Interviewer: The target is the T9SS type A sorting domain-containing protein from Porphyromonas gulae.
Target sequence: MDVTAVESGTGTSIRYEDGHLVWDEPVFSRVLLYDMQGRCVFRAETVGMNAVDLKSSLPAGIYLYRADDASGSRYSGKVNISQ
Starting antibody, heavy and light variable chains, each numbered sequentially from its first residue: VH: QVQLQQSDAELVKPGASVKISCKASGYDFTFYKMHWVKQKPEQGLEWIGYIFALRDTTKYNEKFKGKATLTADKSSSTAYMQLNSLTSEDSAVYFCKMNVLQYWGQGTTLTVSS VL: DIVMTQSQKFMSTSLGNRVSVTCKASQNVRNYLAWFQQKPGQSPKTLIYSATTRQSGVPDRFTGSGSGTDFTLTINNVQSEDLAEYFCQQGSSTPKTFGGGTKLEIK

Here is the predicted structure of the unmutated complex.
């Protein structure tokens, strides 16, 4: 999946809150979500941002995220999208 | 075109309060933290704190707790900083800024004079 | 608090030269480091963020390097408009802190 993942510290995890993905430090230039079948269901350019609106009616469940920073480092993890 | 337009310079007496505004345009105000920075001549830059309008959350430098209060109005895309109990040590230029982008407000000069 | 130290307060150079501005953090800040340029009477302008990433619109003669605690802003082929003060700032932890600045003079 991700061969250069950086260990998440305080402020680098992506979380789900009320229709948004949110993160503490504005380090990601791009954020993507994949469903459990590996399909990309969300993509946004996020330079300077601390949140992005999903704007979609994605079914509740677990999704995998990938986030890239401007230096090319990749971050990954899971988010649980609720109702 | 991203712009951060701050309110005009203020000349105030010790003990007063002032509220400085920073109106953002050209981007989605709620998805970026708005930071505030103090600059005094020859003393450099100090981070005051941020407001994250989407979550209505703030974070303060401990040095400025009780001195500064950060608020935001999402409908007008405007961030505010109130400074209380002003003294001459509060005389400075104050900037708002979007984090990692090059967009700084033009600065608001505050002069506290008896 | 993380102390950001720019050991040289003033630097002088000539047009066309290379100059390096250094910044040292008292604790590991990973790559959460930015460089700003401030010309007299103006607001600061971001040059570099995430230690090495050039902000849009910044000439490629400005480069950032380093990670962890030791960071360098390198200005190649110095131009007259580079007369300014340069600050580093860490974004790793609160309070966010700035270096004391380095004033660049061009002979």
No antibody discussed here has been made or tested; the structures and the binding effects alike are computed predictions. Take the light chain first, with N31I in CDR-L1. What does that replacement do?

Designer: It is predicted to be neutral, so the parent sequence stays as it is. Light Asn31 only grazes the target's Asp69 and Ser71. Ile31 rests more fully against Asp69, Ala70 and Ser71, and the modelled pose shifts. Perhaps the extra contact earns little because a greasy side chain gains little beside polar Asp and Ser.

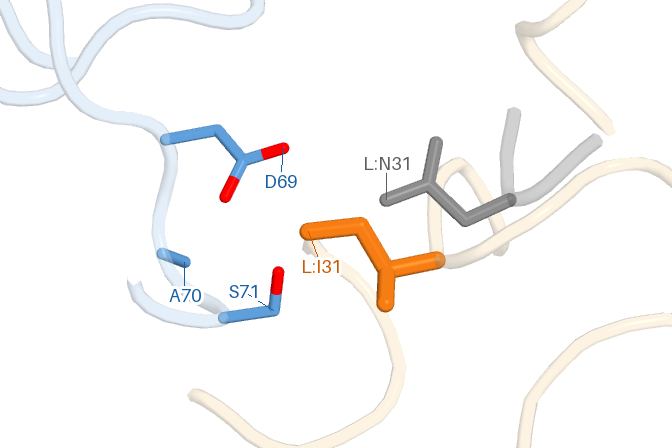
Close-up of light N31I, with the old side chain gray, the new one orange, and target residues Asp69, Ala70 and Ser71 blue. Here and below, any dashes link polar atoms that lie close in one sampled model; the text goes by what most predictions agree on, which may be fewer bonds.

Interviewer: On the heavy chain, K33R in CDR-H1 swaps one positive side chain for another. How does it fare?

Designer: Computed binding goes down sharply, and Lys33 stays. In the parent sequence, the Lys33 side chain hydrogen-bonds to the backbone of the target's Asp24, while its own backbone hydrogen-bonds to Asn50, which it also touches. With Arg33 the calculation finds no dependable arrangement, so no new contacts can be read. Arg keeps the charge but is bulkier, which suggests that charge alone does not satisfy this spot.

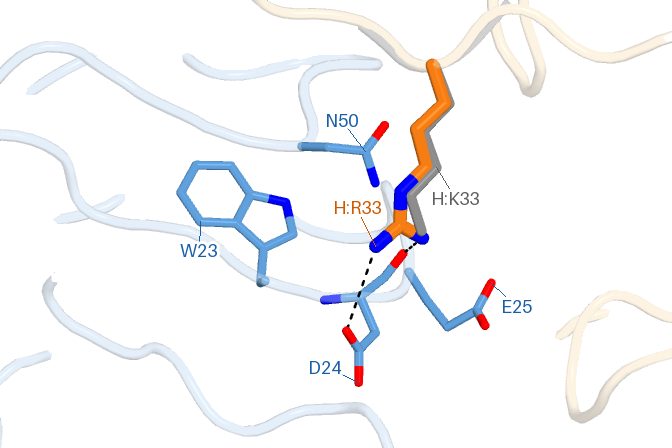
Close-up of heavy K33R, with target residues Trp23, Asp24, Glu25 and Asn50.

Interviewer: Now L54Y in CDR-H2 of the heavy chain, an aliphatic side chain exchanged for an aromatic one with a hydroxyl.

Designer: The calculation rates it as even with the parent sequence, which is kept. Leu54 sits against the target's His20. Tyr54 keeps that contact, adds Val22, and hydrogen-bonds to both the backbone and the side chain of Glu17. On contacts alone one might expect a gain, and they do not explain why none is predicted.

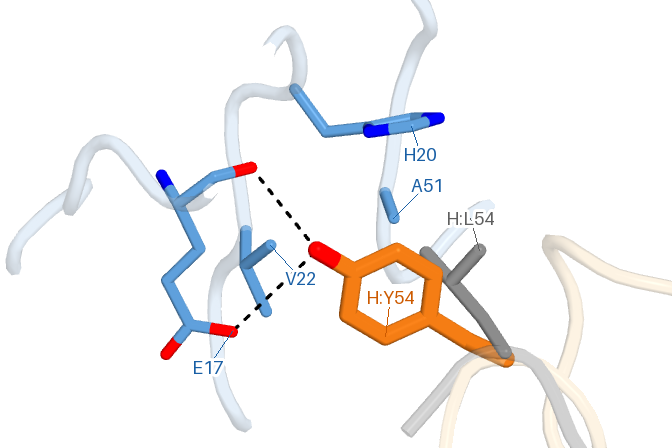
Close-up of heavy L54Y, with target residues Glu17, His20, Val22 and Ala51.

Interviewer: Back in CDR-H1, consider Y32W on the heavy chain, which enlarges the aromatic group.

Designer: This replacement is strongly disfavored by the calculation, and Tyr32 remains. Tyr32 lies against the target's Gly48 and Met49. The Trp32 variant yields no trustworthy pose, so its contacts are unknown. A reasonable inference is that the larger ring system does not fit where Tyr does.

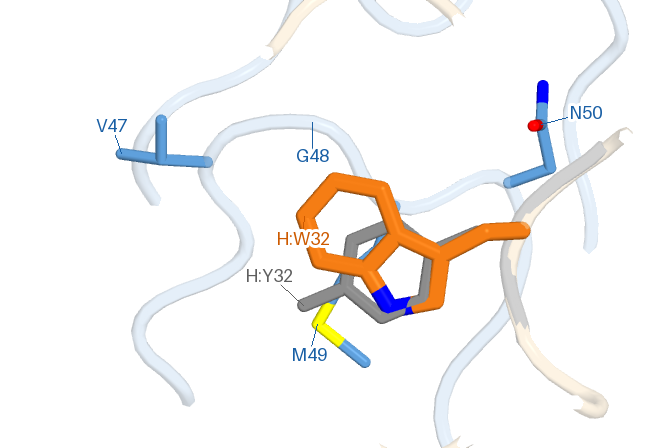
Close-up of heavy Y32W, with target residues Val47, Gly48, Met49 and Asn50.

Interviewer: Light position 31 again, this time N31L, another aliphatic side chain.

Designer: No real change in computed binding, and Asn31 is retained. The light edge of contact with Asp69 and Ser71 shrinks to a glancing touch on Ser71 alone. Since Asn31 contributes so little contact to begin with, there is probably little to lose.

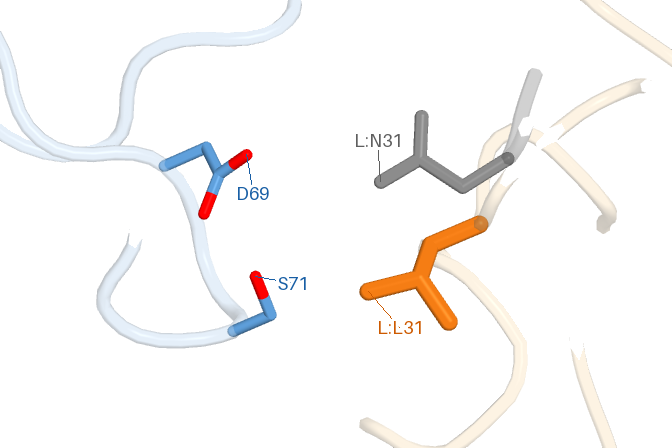
Close-up of light N31L, with target residues Asp69 and Ser71.

Interviewer: And Y32D on the heavy chain, putting a small negative charge where the aromatic ring was?

Designer: The modelled interface deteriorates badly, so the parent sequence is unchanged. Tyr32's contacts with the target's Gly48 and Met49 have no reliable counterpart, because the calculation cannot place the Asp32 variant with confidence. Asp is small and charged, a likely poor substitute for an aromatic ring beside Met49.

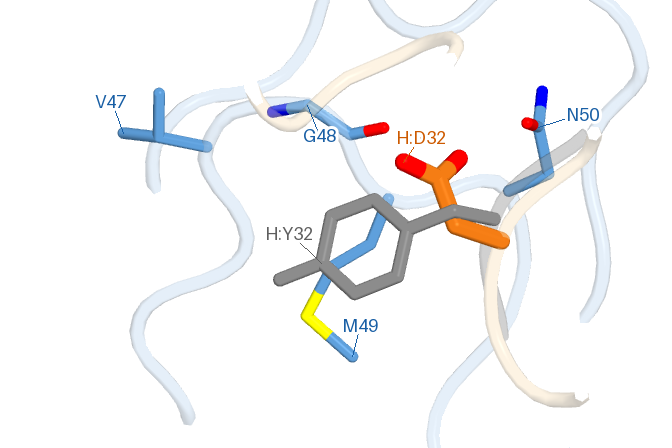
Close-up of heavy Y32D, laid onto the earlier design's pose, with target residues Val47, Gly48, Met49 and Asn50.

Interviewer: What if that same heavy residue becomes greasy but not aromatic, as in Y32I?

Designer: It is predicted to diminish binding by a large margin, and Tyr32 stays. Again no arrangement emerges that can be relied on. Ile is hydrophobic, so hydrophobicity by itself seems not to replace what Tyr32 provides against Gly48 and Met49; the missing ring and hydroxyl are the obvious differences.

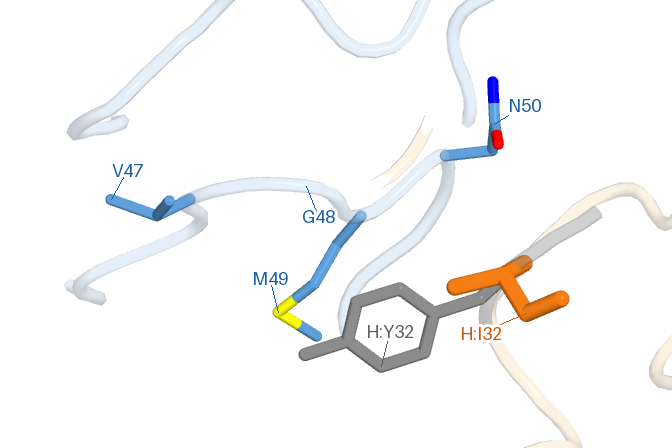
Close-up of heavy Y32I, with target residues Val47, Gly48, Met49 and Asn50.

Interviewer: In CDR-H2, R55H on the heavy chain trades a long, charged side chain for a shorter one.

Designer: Predicted to be neutral; Arg55 is kept. Arg55 forms a salt bridge with the target's Glu17 but also sits near Arg15, which carries the same charge. His55 hydrogen-bonds to Glu17 and touches Glu17 and Val22. Losing the salt bridge may be offset by easing the repulsion from Arg15.

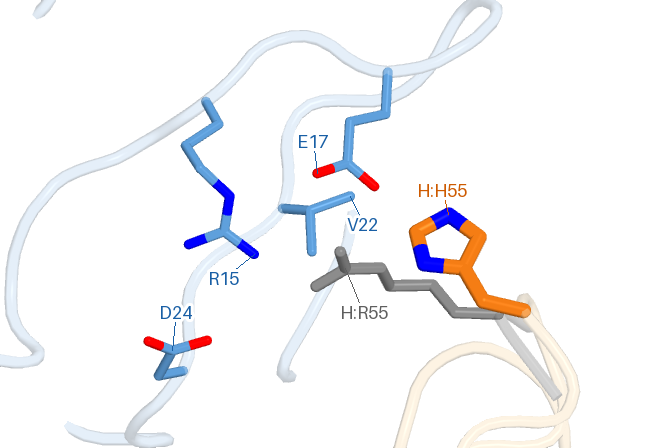
Close-up of heavy R55H, with target residues Arg15, Glu17, Val22 and Asp24.

Interviewer: Return to heavy position 33 with K33Y, an uncharged aromatic in place of Lys.

Designer: Computed binding goes down, clearly though less drastically than with Arg33, and the parent sequence holds. Tyr33 hydrogen-bonds to the side chain of Asp24, touches Asp24 and Asn50, and keeps the backbone hydrogen bond to Asn50. Heavy Phe52 even gains contact with Val22. What disappears is Lys's positive charge near the acidic Asp24, a plausible cost.

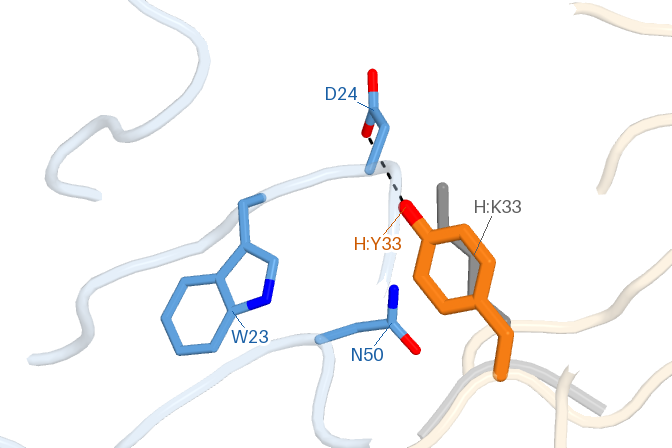
Close-up of heavy K33Y, with target residues Trp23, Asp24 and Asn50.

Interviewer: K33S, then, which makes the same heavy side chain short and neutral?

Designer: Strongly deleterious, by prediction, so Lys33 remains. No credible pose comes out for the Ser33 variant. Ser has neither the length nor the charge of Lys, so it probably cannot stand in for Lys33's reach to the backbone of Asp24.

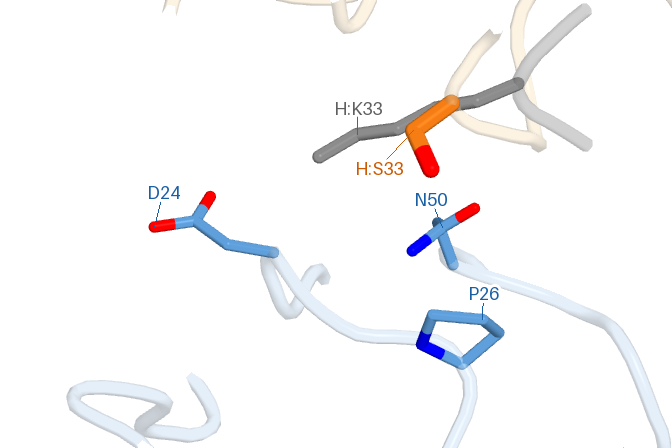
Close-up of heavy K33S, with target residues Asp24, Pro26 and Asn50.

Interviewer: CDR-H3 has not come up yet. V100L on the heavy chain lengthens an aliphatic side chain slightly.

Designer: Computed binding goes up, and Leu100 is carried forward into the parent sequence. The contacts offer no explanation: neither Val100 nor Leu100 holds a lasting contact with the target in these models. The cause could be indirect, but that is not shown.

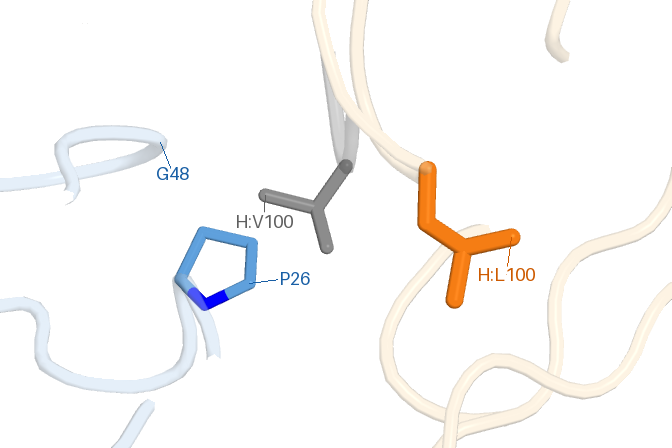
Close-up of heavy V100L, with target residues Pro26 and Gly48.

Interviewer: With Leu100 in place, try Y32H on the heavy chain, a smaller ring that is still polar.

Designer: The replacement is predicted to be severely deleterious, and Tyr32 stays. This time the pose can be read: His32 still touches the target's Gly48 and Met49, and its side chain gains a hydrogen bond to the backbone of Gly48. The listed contacts therefore do not account for the drop. They do show that keeping the same neighbors is not enough here.

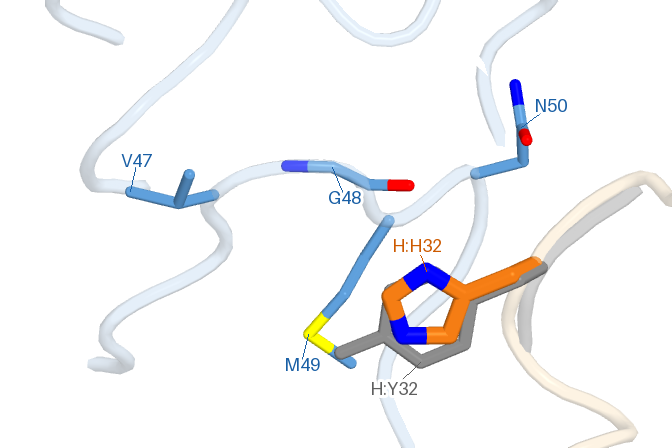
Close-up of heavy Y32H, with target residues Val47, Gly48, Met49 and Asn50.

Interviewer: Heavy position 52, in CDR-H2, holds a Phe. What does F52L do?

Designer: The modelled interface is much worse, so Phe52 is retained. Phe52 covers the target's Asn50 and Ala51, whereas Leu52 reaches only Asn50. Nearby, heavy Phe31 loses its backbone-to-backbone hydrogen bond with Ala51. The smaller side chain probably leaves this surface less well covered.

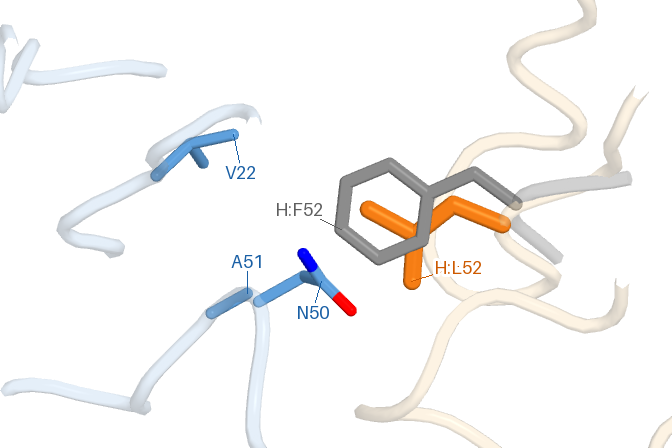
Close-up of heavy F52L, with target residues Val22, Asn50 and Ala51.

Interviewer: Heavy L54V is a subtler trim, one aliphatic residue for a shorter one.

Designer: Subtle in chemistry, yet computed binding falls steeply, and Leu54 remains. Both side chains rest against the target's His20, so the contacts do not reveal why. Val is shorter than Leu, while Tyr54, tried earlier, is larger and came out even; lost reach is a possible reason.

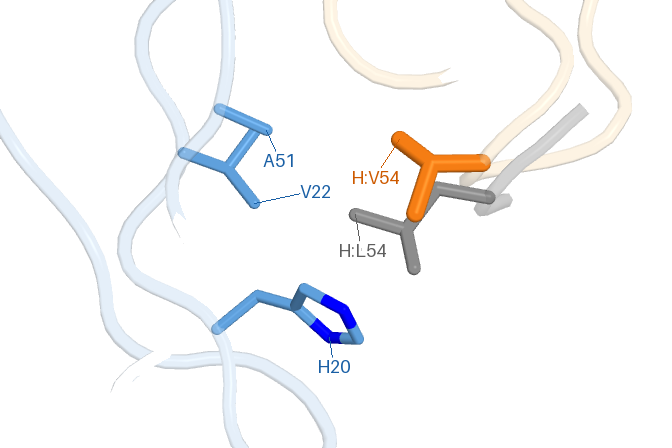
Close-up of heavy L54V, with target residues His20, Val22 and Ala51.

Interviewer: On the light chain, T52S in CDR-L2 removes a methyl group.

Designer: It makes no appreciable difference in the calculation, and Thr52 is kept. Neither Thr52 nor Ser52 has a lasting contact with the target, which fits a small change going unnoticed.

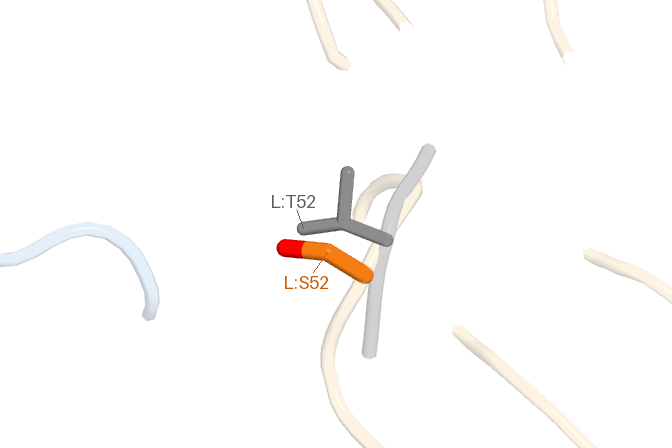
Close-up of light T52S, where no target residue is close enough to be drawn.

Interviewer: Light Y49P changes a framework residue just ahead of CDR-L2. Does the model tolerate Pro there?

Designer: It is disfavored by the calculation, and Tyr49 stays. In the current parent sequence Tyr49 only skims the target's Val47, and Pro49 has no steady contact. Elsewhere, light Asn31 gains a hydrogen bond to Ser71, but heavy Asn99 loses one to Asn50. Pro is rigid and lacks the aromatic ring, so it may disturb the surroundings as well as give up that slight touch.

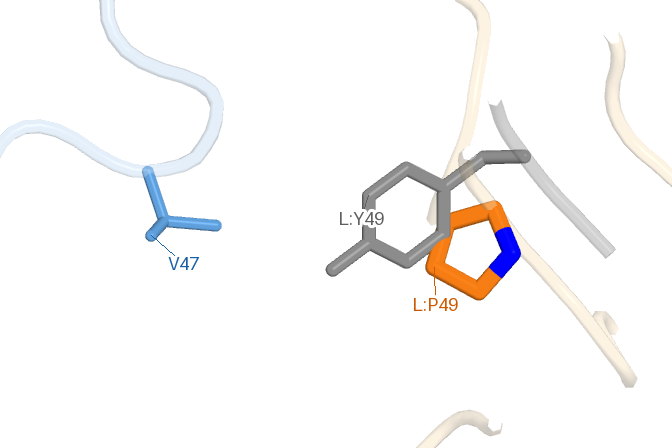
Close-up of light Y49P, with target residue Val47.

Interviewer: Light Y32R, in CDR-L1, replaces an aromatic side chain with a long positive one.

Designer: This replacement is predicted to boost binding, and Arg32 joins Leu100 in the parent sequence. Light Tyr32 touches the target's Val27. Arg32 keeps that contact and adds a salt bridge with Glu25. Opposite charges meeting there are a likely source of the gain.

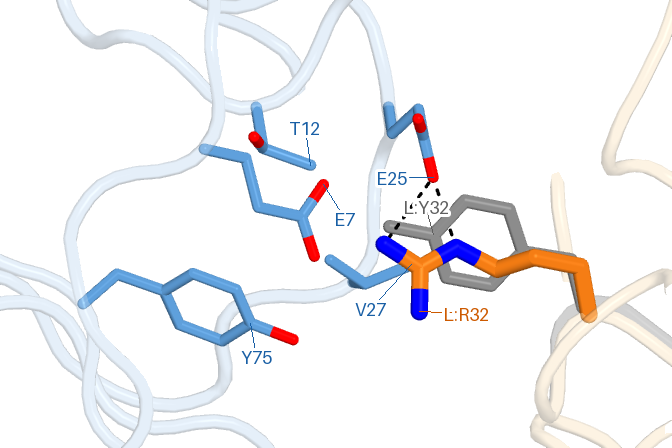
Close-up of light Y32R, with target residues Glu7, Thr12, Glu25, Val27 and Tyr75.

Interviewer: With those two replacements carried, what about F31L on the heavy chain, in CDR-H1?

Designer: The modelled interface improves, and Leu31 is carried forward too. Phe31 touches the target's His20, Met49, Ala51 and Asp53, with a backbone-to-backbone hydrogen bond to Asn50. Leu31 keeps only Met49 and Ala51, but its backbone pairs with both Asn50 and Ala51. Heavy Lys33 loses its contact with Asp24. One possible reading is that a smaller hydrophobic side chain suits Met49 and Ala51 without pressing against charged Asp53.

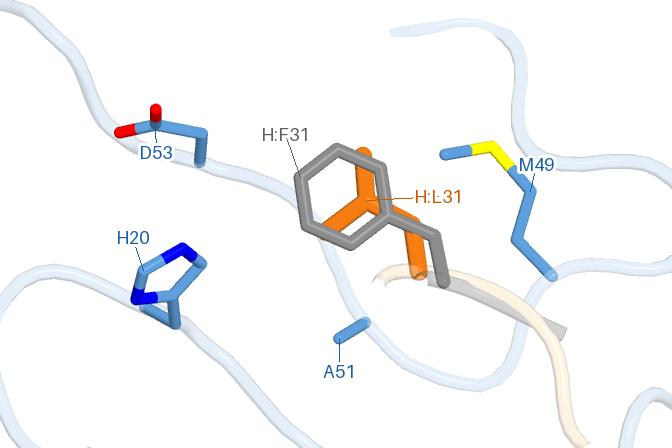
Close-up of heavy F31L, with target residues His20, Met49, Ala51 and Asp53.

Interviewer: Where does that leave the design?

Designer: The overall best is the variant carrying heavy V100L, light Y32R and heavy F31L, and its computed binding is far better than the starting antibody's. Each replacement was added singly, so each has its own predicted gain over the parent sequence of the moment.
Best design, heavy and light chains: VH: QVQLQQSDAELVKPGASVKISCKASGYDFTLYKMHWVKQKPEQGLEWIGYIFALRDTTKYNEKFKGKATLTADKSSSTAYMQLNSLTSEDSAVYFCKMNLLQYWGQGTTLTVSS VL: DIVMTQSQKFMSTSLGNRVSVTCKASQNVRNRLAWFQQKPGQSPKTLIYSATTRQSGVPDRFTGSGSGTDFTLTINNVQSEDLAEYFCQQGSSTPKTFGGGTKLEIK

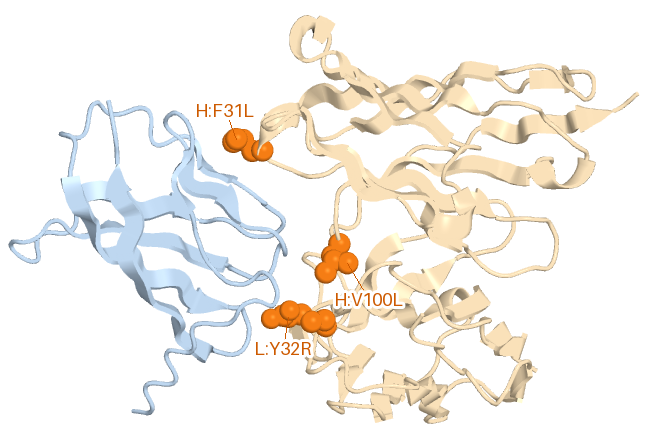
The whole final complex, with the target pale blue, the binder pale orange, and the side chains that differ from the start shown as orange spheres.

Interviewer: So what does this target want from a binder?

Designer: The predictions favor a heavy chain that closely matches the stretch from Gly48 to Ala51. Heavy position 32 is the strictest: Tyr is favored, while Trp, His, Ile and Asp all fall far behind. Position 52 favors the broad aromatic Phe over Leu. At position 31, a medium-sized hydrophobic Leu is preferred to Phe, with its backbone bonded to Asn50 and Ala51.

Heavy position 33 favors Lys, beside Asp24 and Asn50. Tyr is worse there, and Arg and Ser are much worse, so neither positive charge nor hydrogen bonding is sufficient alone. Against His20, position 54 accepts Leu or Tyr but not the shorter Val. Position 55 accepts Arg or His, both of which engage Glu17. Leu is favored over Val at position 100; in the final model it touches Pro26, though the variant that introduced it showed no steady contact.

On the light chain, Arg is favored at position 32, near Val27 and acidic Glu25. Its salt bridge with Glu25 is absent from the final model, so that explanation stays tentative; Lys96, never varied, does hold a salt bridge with Glu25 there. Position 49 favors Tyr over Pro. Positions 31 and 52 tolerate the changes tried, and offer little predicted return.

What to avoid, then, is resizing heavy Tyr32, trimming Phe52 or Leu54, or replacing Lys33 on the strength of charge alone. Contact lists need caution as well: His32 and Tyr54 both gain hydrogen bonds, yet neither is predicted to improve binding.